# Side-chain swaps in a minibinder against a NadR/Ttd14 AAA domain-containing protein

The starting design was a 63-residue minibinder that laid its fourth strand and its helix against a NadR/Ttd14 AAA domain-containing protein from Actinomycetes. All structures and binding outcomes here were computed, not measured.

Target sequence: MTRRYILTGTPGAGKTSILRRLAQLGHAVVAEAATDVILGRQARGEDAPWTGATKASFIDEVVETQRRRQVAADPTGPGVCFFDRSPVCTHALAVYLGLPVCAALTAELDRIAAEHTYQRQVFFVRNLGFCQPTTTRRFDMAEA

Starting binder: ERRYYDRVERPDVTATATGVERDGIVTATITVTRGDETREVEMTAPSEDAEILIRAAVEALAE

Binder Glu40, Glu42 and Thr44 paired through their backbones with the target strand running from Phe124 to Gly129. The binder helix covered target Ile18, Leu22, Phe82 and Phe123. Salt bridges joined binder Glu48 and Asp49 to target Arg3, Glu42 to target Arg126, and Glu59 and Glu63 to target Arg21. This was the initial working design, and each candidate was made from, and compared with, the best design so far.

## The fourth strand and adjoining loop

The T38Y/M43Y/E48W variant was predicted to lose much of its affinity. Tyr38 gained a backbone hydrogen bond with target Cys131, and Tyr43 reached target Ile18 as well as Val125. Trp48, however, gave up the salt bridge to target Arg3 and only grazed the surface. The cost could not be assigned to any one of these bulky rings.

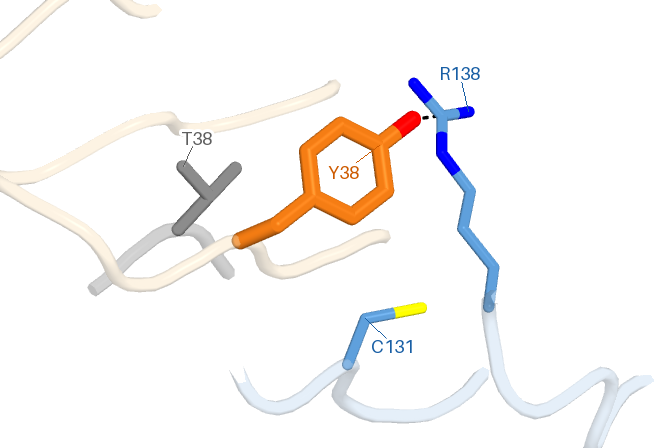
T38Y beside target Cys131 and Arg138, with the old side chain gray, the new one orange and target residues blue. Dashes in these pictures mark polar contacts in a single prediction; only those that persist from model to model count as bonds in the text.

It seemed that E40R/P46Q/E48M/D49W left predicted affinity lower. Arg40 preserved the strand pairing, but Gln46 lost proline's packing on target Tyr5. Trp49 spread onto target Val80, Phe82 and Phe123, while neither it nor Met48 could form a salt bridge with target Arg3. The added nonpolar contact apparently did not make up for the other changes.

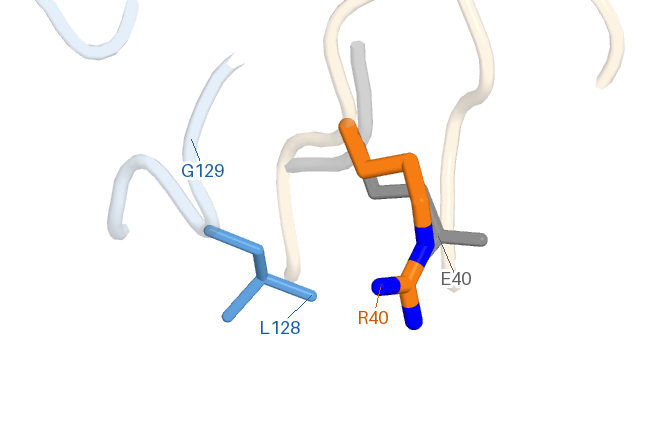
E40R with target Leu128 and Gly129.

## The helix face and its flanking contacts

With I25T/A57I/A60F/L61E, modelled binding came out weaker than for the working design. Thr25 hydrogen-bonded to target Gln121, and Glu61 found no steady partner. Ile57 extended to target Val125, while Phe60 traded target Ile18 for Gly14. Binder Met43 lost target Val125 and binder Arg39 lost its bond to target Gly12, suggesting that the enlarged helix face disturbed the neighboring strand.

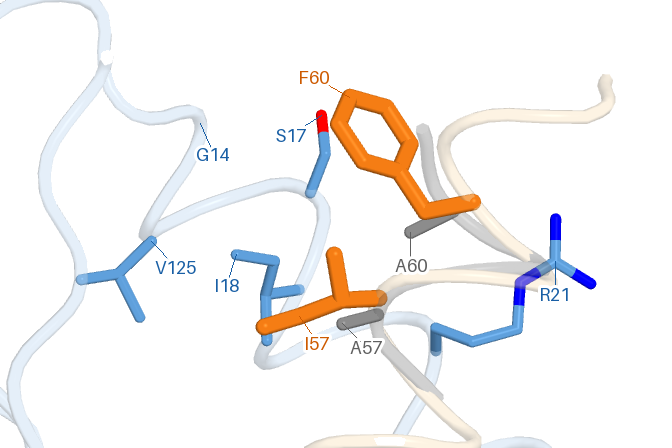
A60F and A57I with target Gly14, Ser17, Ile18, Arg21 and Val125.

I25L/R39Q/I52V/L53N was expected to lose affinity sharply. No reliable binding arrangement emerged, so only the former contacts offered clues. Binder Arg39 had bonded to the backbone of target Gly12, and Ile52 and Leu53 had rested on target Phe82 and Phe123, respectively. A polar asparagine was plausibly a poor match for that aromatic surface.

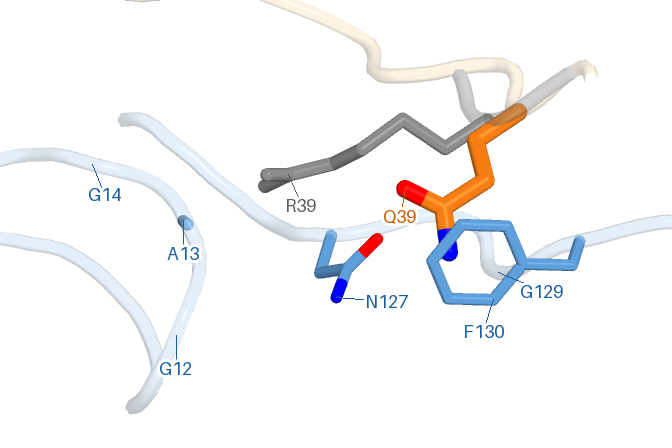
R39Q, laid onto the earlier design's pose, with target Gly12, Ala13 and Phe130.

R39L/D49T/L61N appeared to leave computed affinity lower. Leu39 touched target Gly129 but lost arginine's hydrogen bond to target Gly12 and its packing on Phe130. Thr49 still lay against target Tyr5 without aspartate's polar interactions, and Asn61 made no lasting contact. A new hydrogen bond from binder Glu48 to target Tyr5 evidently did not compensate.

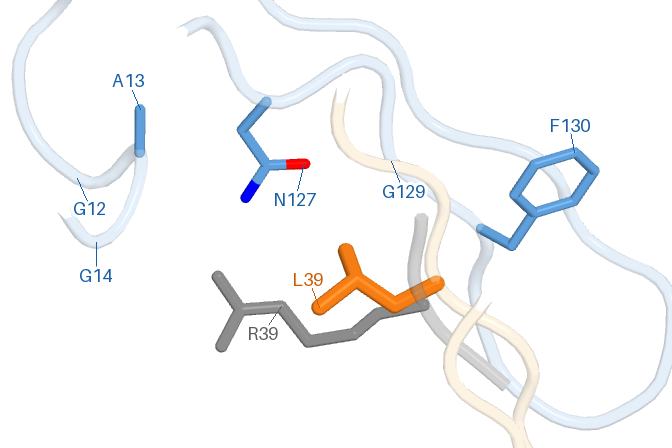
R39L with target Gly12, Gly129 and Phe130.

With E48D/I52T/E63R, predicted binding came out far weaker. The shorter Asp48 no longer paired with target Arg3, and Thr52 kept target His27 but lost Phe82. Arg63 replaced a salt bridge to target Arg21 with a nearby like charge. Both that repulsion and the thinner hydrophobic packing were plausible causes.

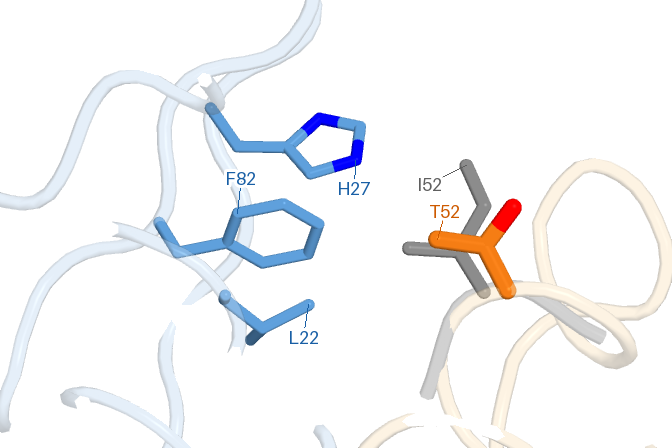
I52T with target Leu22, His27 and Phe82.

## The strand edge and the aromatic patch

The E42D/A56P/L61R variant was predicted to suffer a large loss of affinity. Asp42 kept the backbone and salt-bridge links to target Arg126, and Arg61 bonded to the backbone of target Ala13. Pro56 traded target Arg21 for Leu25, while the binder strand lost hydrogen bonds to target Gly12 and Gly129. Proline lacks the amide hydrogen that a helix needs, so distortion was a reasonable suspicion.

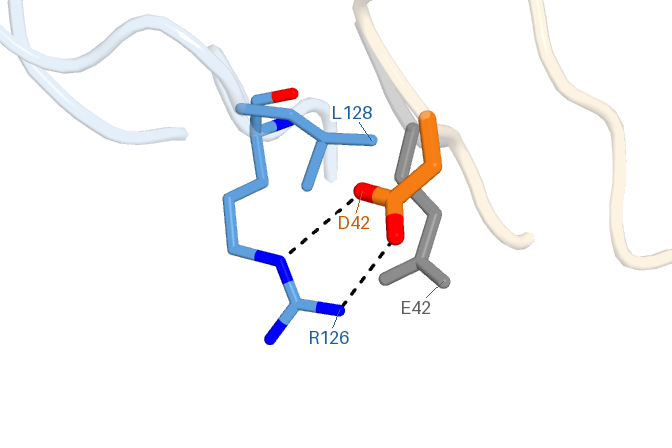
E42D with target Arg126 and Leu128.

It seemed that E42D/D49L/L53I left modelled affinity about where it was. Asp42 again held target Arg126, making it a less likely cause of the preceding loss. Leu49 exchanged its polar interactions for packing on target Val80, Phe82 and Phe123, and Ile53 added target Leu22. Nonpolar contact may have offset the missing salt bridge to target Arg3.

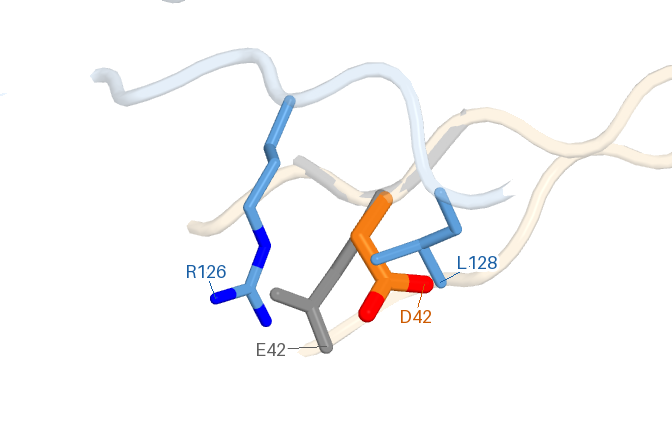
E42D alongside target Arg126 and Leu128.

With P46S/I52T/A57M, computed binding came out much weaker, and the binder shifted on the target. Ser46 only brushed target Tyr5 and Gln121, Thr52 had no steady contact, and binder Arg39 left target Gly12 and Phe130. Met57 reached target Phe123, but two hydrophobic supports had become small and polar, which probably loosened the fit.

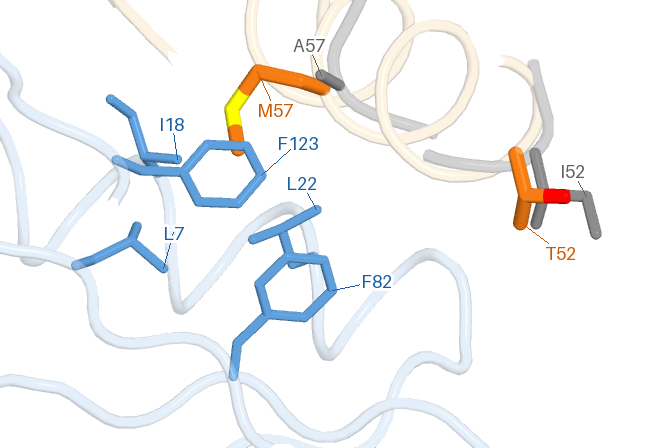
A57M and I52T, with the old binder laid onto the new pose, near target Ile18, Phe82 and Phe123.

I25M/E48D/I52K/E59D was expected to lose a great deal of affinity. Met25 still rested on target Gln121, but Lys52 abandoned target Phe82 and brought positive charge near target Arg3. Asp48 made no salt bridge there, and neither Asp59 nor the unchanged binder Glu63 retained one with target Arg21. Packing and charge pairing had deteriorated together.

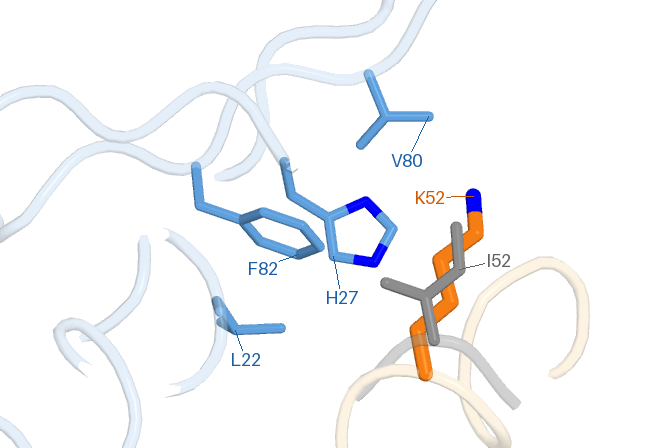
I52K with target Leu22, His27, Val80 and Phe82.

G24H/V41M/T44A appeared to leave predicted affinity lower. His24 lost glycine's faint contact with target Gln121, Met41 packed against target Ala13 and Asn127, and Ala44 kept the backbone bond to target Phe124. These contacts did not explain the decline, although losing a loop glycine and two strand-favoring branched residues could have affected the binder's fold.

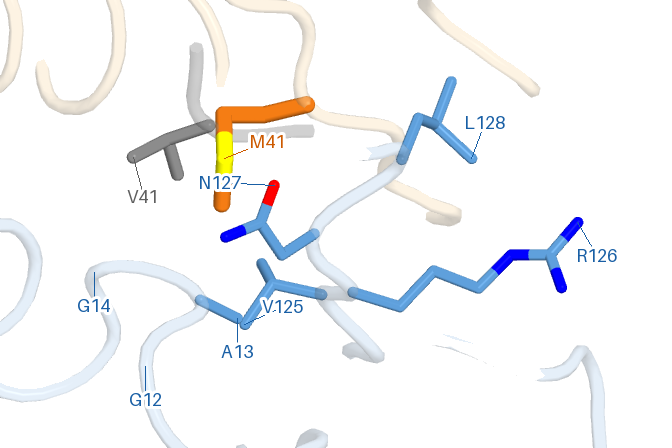
V41M with target Ala13, Val125 and Asn127.

## The hydrophobic center and neighboring strand

With D49Q/A56V/A57F/A60V, modelled binding came out far weaker, and the binder could not be placed with confidence. Gln49 removed the charge that had paired with target Arg3. The three alanines had sat against the target helix bearing Ile18, Arg21 and Leu22, and enlarging them together may have prevented the helices from approaching closely.

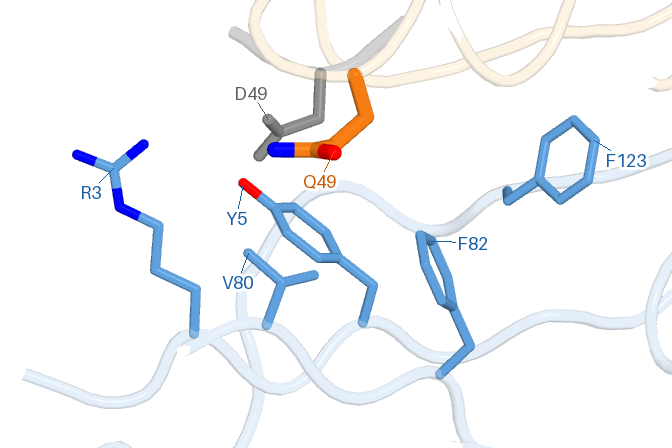
D49Q with target Arg3, Tyr5 and Phe82.

The T38V/A45M/L53F variant was predicted to gain affinity and became the working design. Leu53 had packed only on target Phe123, whereas Phe53 also reached target Leu7, Ile18, Leu22 and Val125. Met45 stayed on target Phe123, Val38 formed a backbone bond with target Cys131, and binder Arg39 added one to target Ala13. The ring's fit into the hydrophobic center was an attractive explanation, though no candidate isolated it.

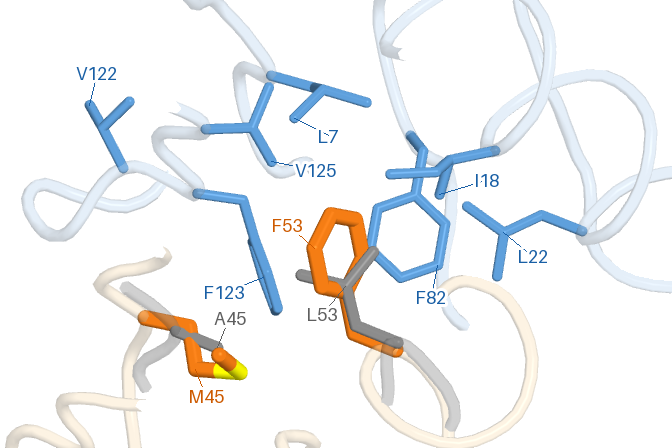
L53F and A45M with target Leu7, Ile18, Leu22, Phe123 and Val125.

It seemed that E40D/E42V/A57L left computed affinity far below that of the new working design. Asp40 lost the pairing with target Leu128 and Gly129, and Val42 lost both backbone and ionic links to target Arg126. Leu57 merely retained target Ile18. The binder shifted and its Arg39 released target Gly12 and Ala13, consistent with a strand that had come unfastened.

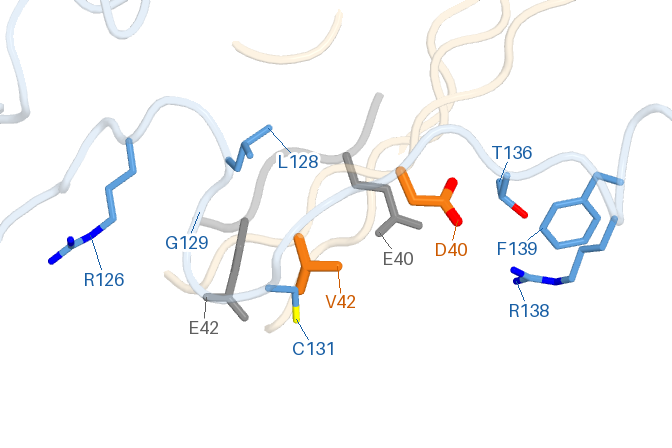
E40D and E42V with target Arg126, Leu128, Gly129 and Thr136.

With E37Q/E42D/P46H, predicted binding came out weaker. Gln37 lost a light contact with target Phe130. His46 left proline's seat on target Tyr5, Gln121 and Phe123 for new contacts with target Arg3, Gln119 and, through a backbone bond, Tyr5. The strand slipped, pairing Asp42 with target Phe124 instead of Arg126. Since E42D had previously kept its register, replacing the proline was the likelier trigger.

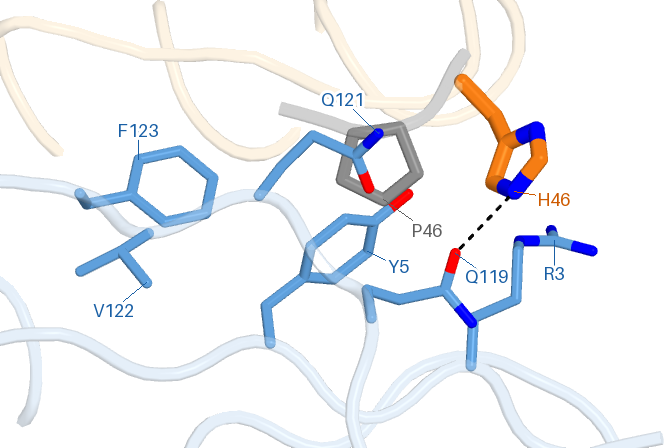
P46H with target Arg3, Tyr5, Gln119, Gln121 and Phe123.

## The rim of the interface

E1S/T18R/E40L/I52L was expected to gain affinity, and its swaps were carried into the working design. Positions 1 and 18 had no steady target contact before or after. Leu40 preserved the strand pairing and offered a nonpolar side chain to target Leu128 and Cys131. Ile52 had by then rested only on target His27, whereas Leu52 also reached target Phe82, as binder Phe53 now did. Better hydrophobic packing at either site may have contributed.

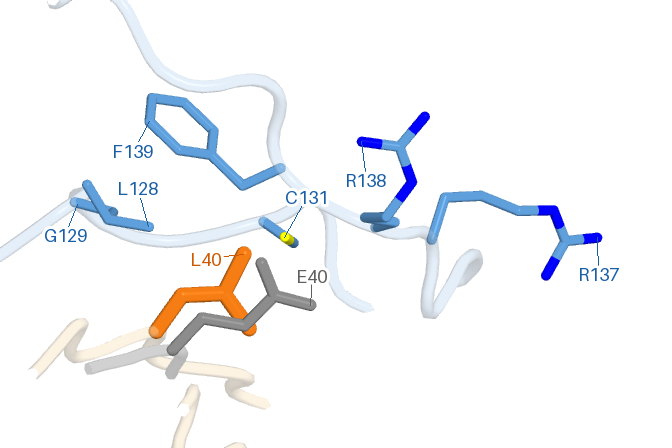
E40L with target Leu128, Gly129 and Cys131.

R39L/M43K/A56Y appeared to leave modelled affinity far lower, with no dependable structure for the complex. Leucine could not reproduce the side-chain hydrogen bonding of binder Arg39, and lysine put a charge where Met43 had met target Val125. Tyrosine was probably too large for the space Ala56 had occupied against target Arg21 and Leu22.

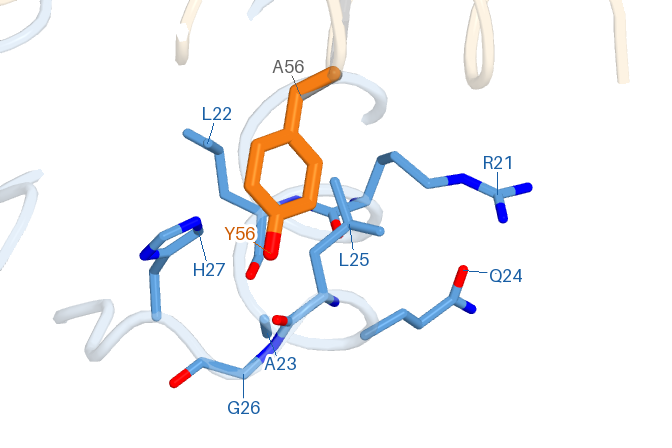
A56Y, laid onto the earlier design's pose, with target Arg21, Leu22 and Leu25.

With I25E/D36E/E48D, predicted binding came out about equal to that of the working design, which was retained. Glu25 and Glu36 only skimmed target Gln121 and Pro133, where their predecessors had packed, while binder Gly24 gained a backbone bond to target Gln121. Asp48 again lost the salt bridge to target Arg3. These contacts seemed dispensable in this background, cautioning against blaming position 48 for earlier losses.

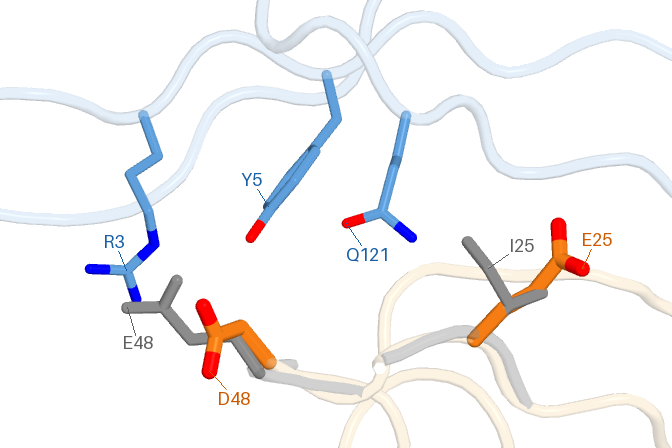
E48D and I25E with target Arg3, Tyr5 and Gln121.

## The interface as a whole

The best design carried E1S/T18R/T38V/E40L/A45M/I52L/L53F. It was predicted to bind far better than the starting design, with a confidently modelled interface.

Final binder: SRRYYDRVERPDVTATARGVERDGIVTATITVTRGDEVRLVEMTMPSEDAELFIRAAVEALAE

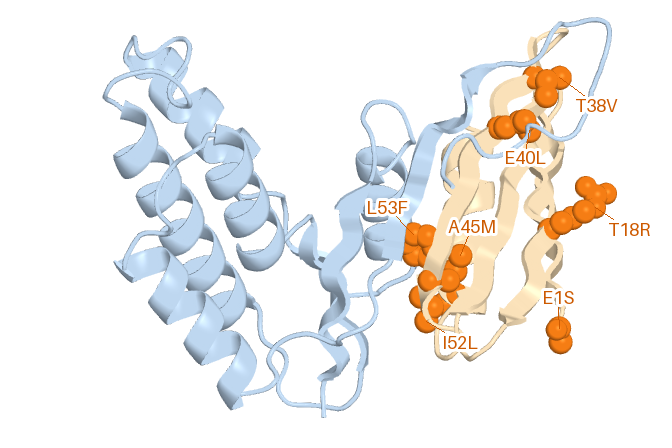
The final complex, with the target pale blue, the binder pale orange and side chains that differ from the start as orange spheres.

The predictions favored a binder strand paired in register along target Phe124 to Cys131, through binder positions 38, 40, 42 and 44. Leucine suited position 40, and an acid at 42 matched target Arg126. Binder Arg39, bonded to target Gly12 and Ala13, and the nonpolar Met43 and Pro46 appeared worth keeping, since every candidate replacing one of them fared worse.

On the helix, the predictions favored leucine at 52 against target His27 and Phe82, phenylalanine at 53 in the hydrophobic center, and alanines at 56, 57 and 60 against the target helix. Glutamates at 59 and 63 complemented target Arg21, while binder positions 25, 36, 48 and 49 allowed some latitude. Because swaps always came in groups, these preferences remained inferences. They argued for avoiding polar residues at 52 and 53, bulk or proline at the helix alanines, and positive binder side chains facing target Arg3 or Arg21.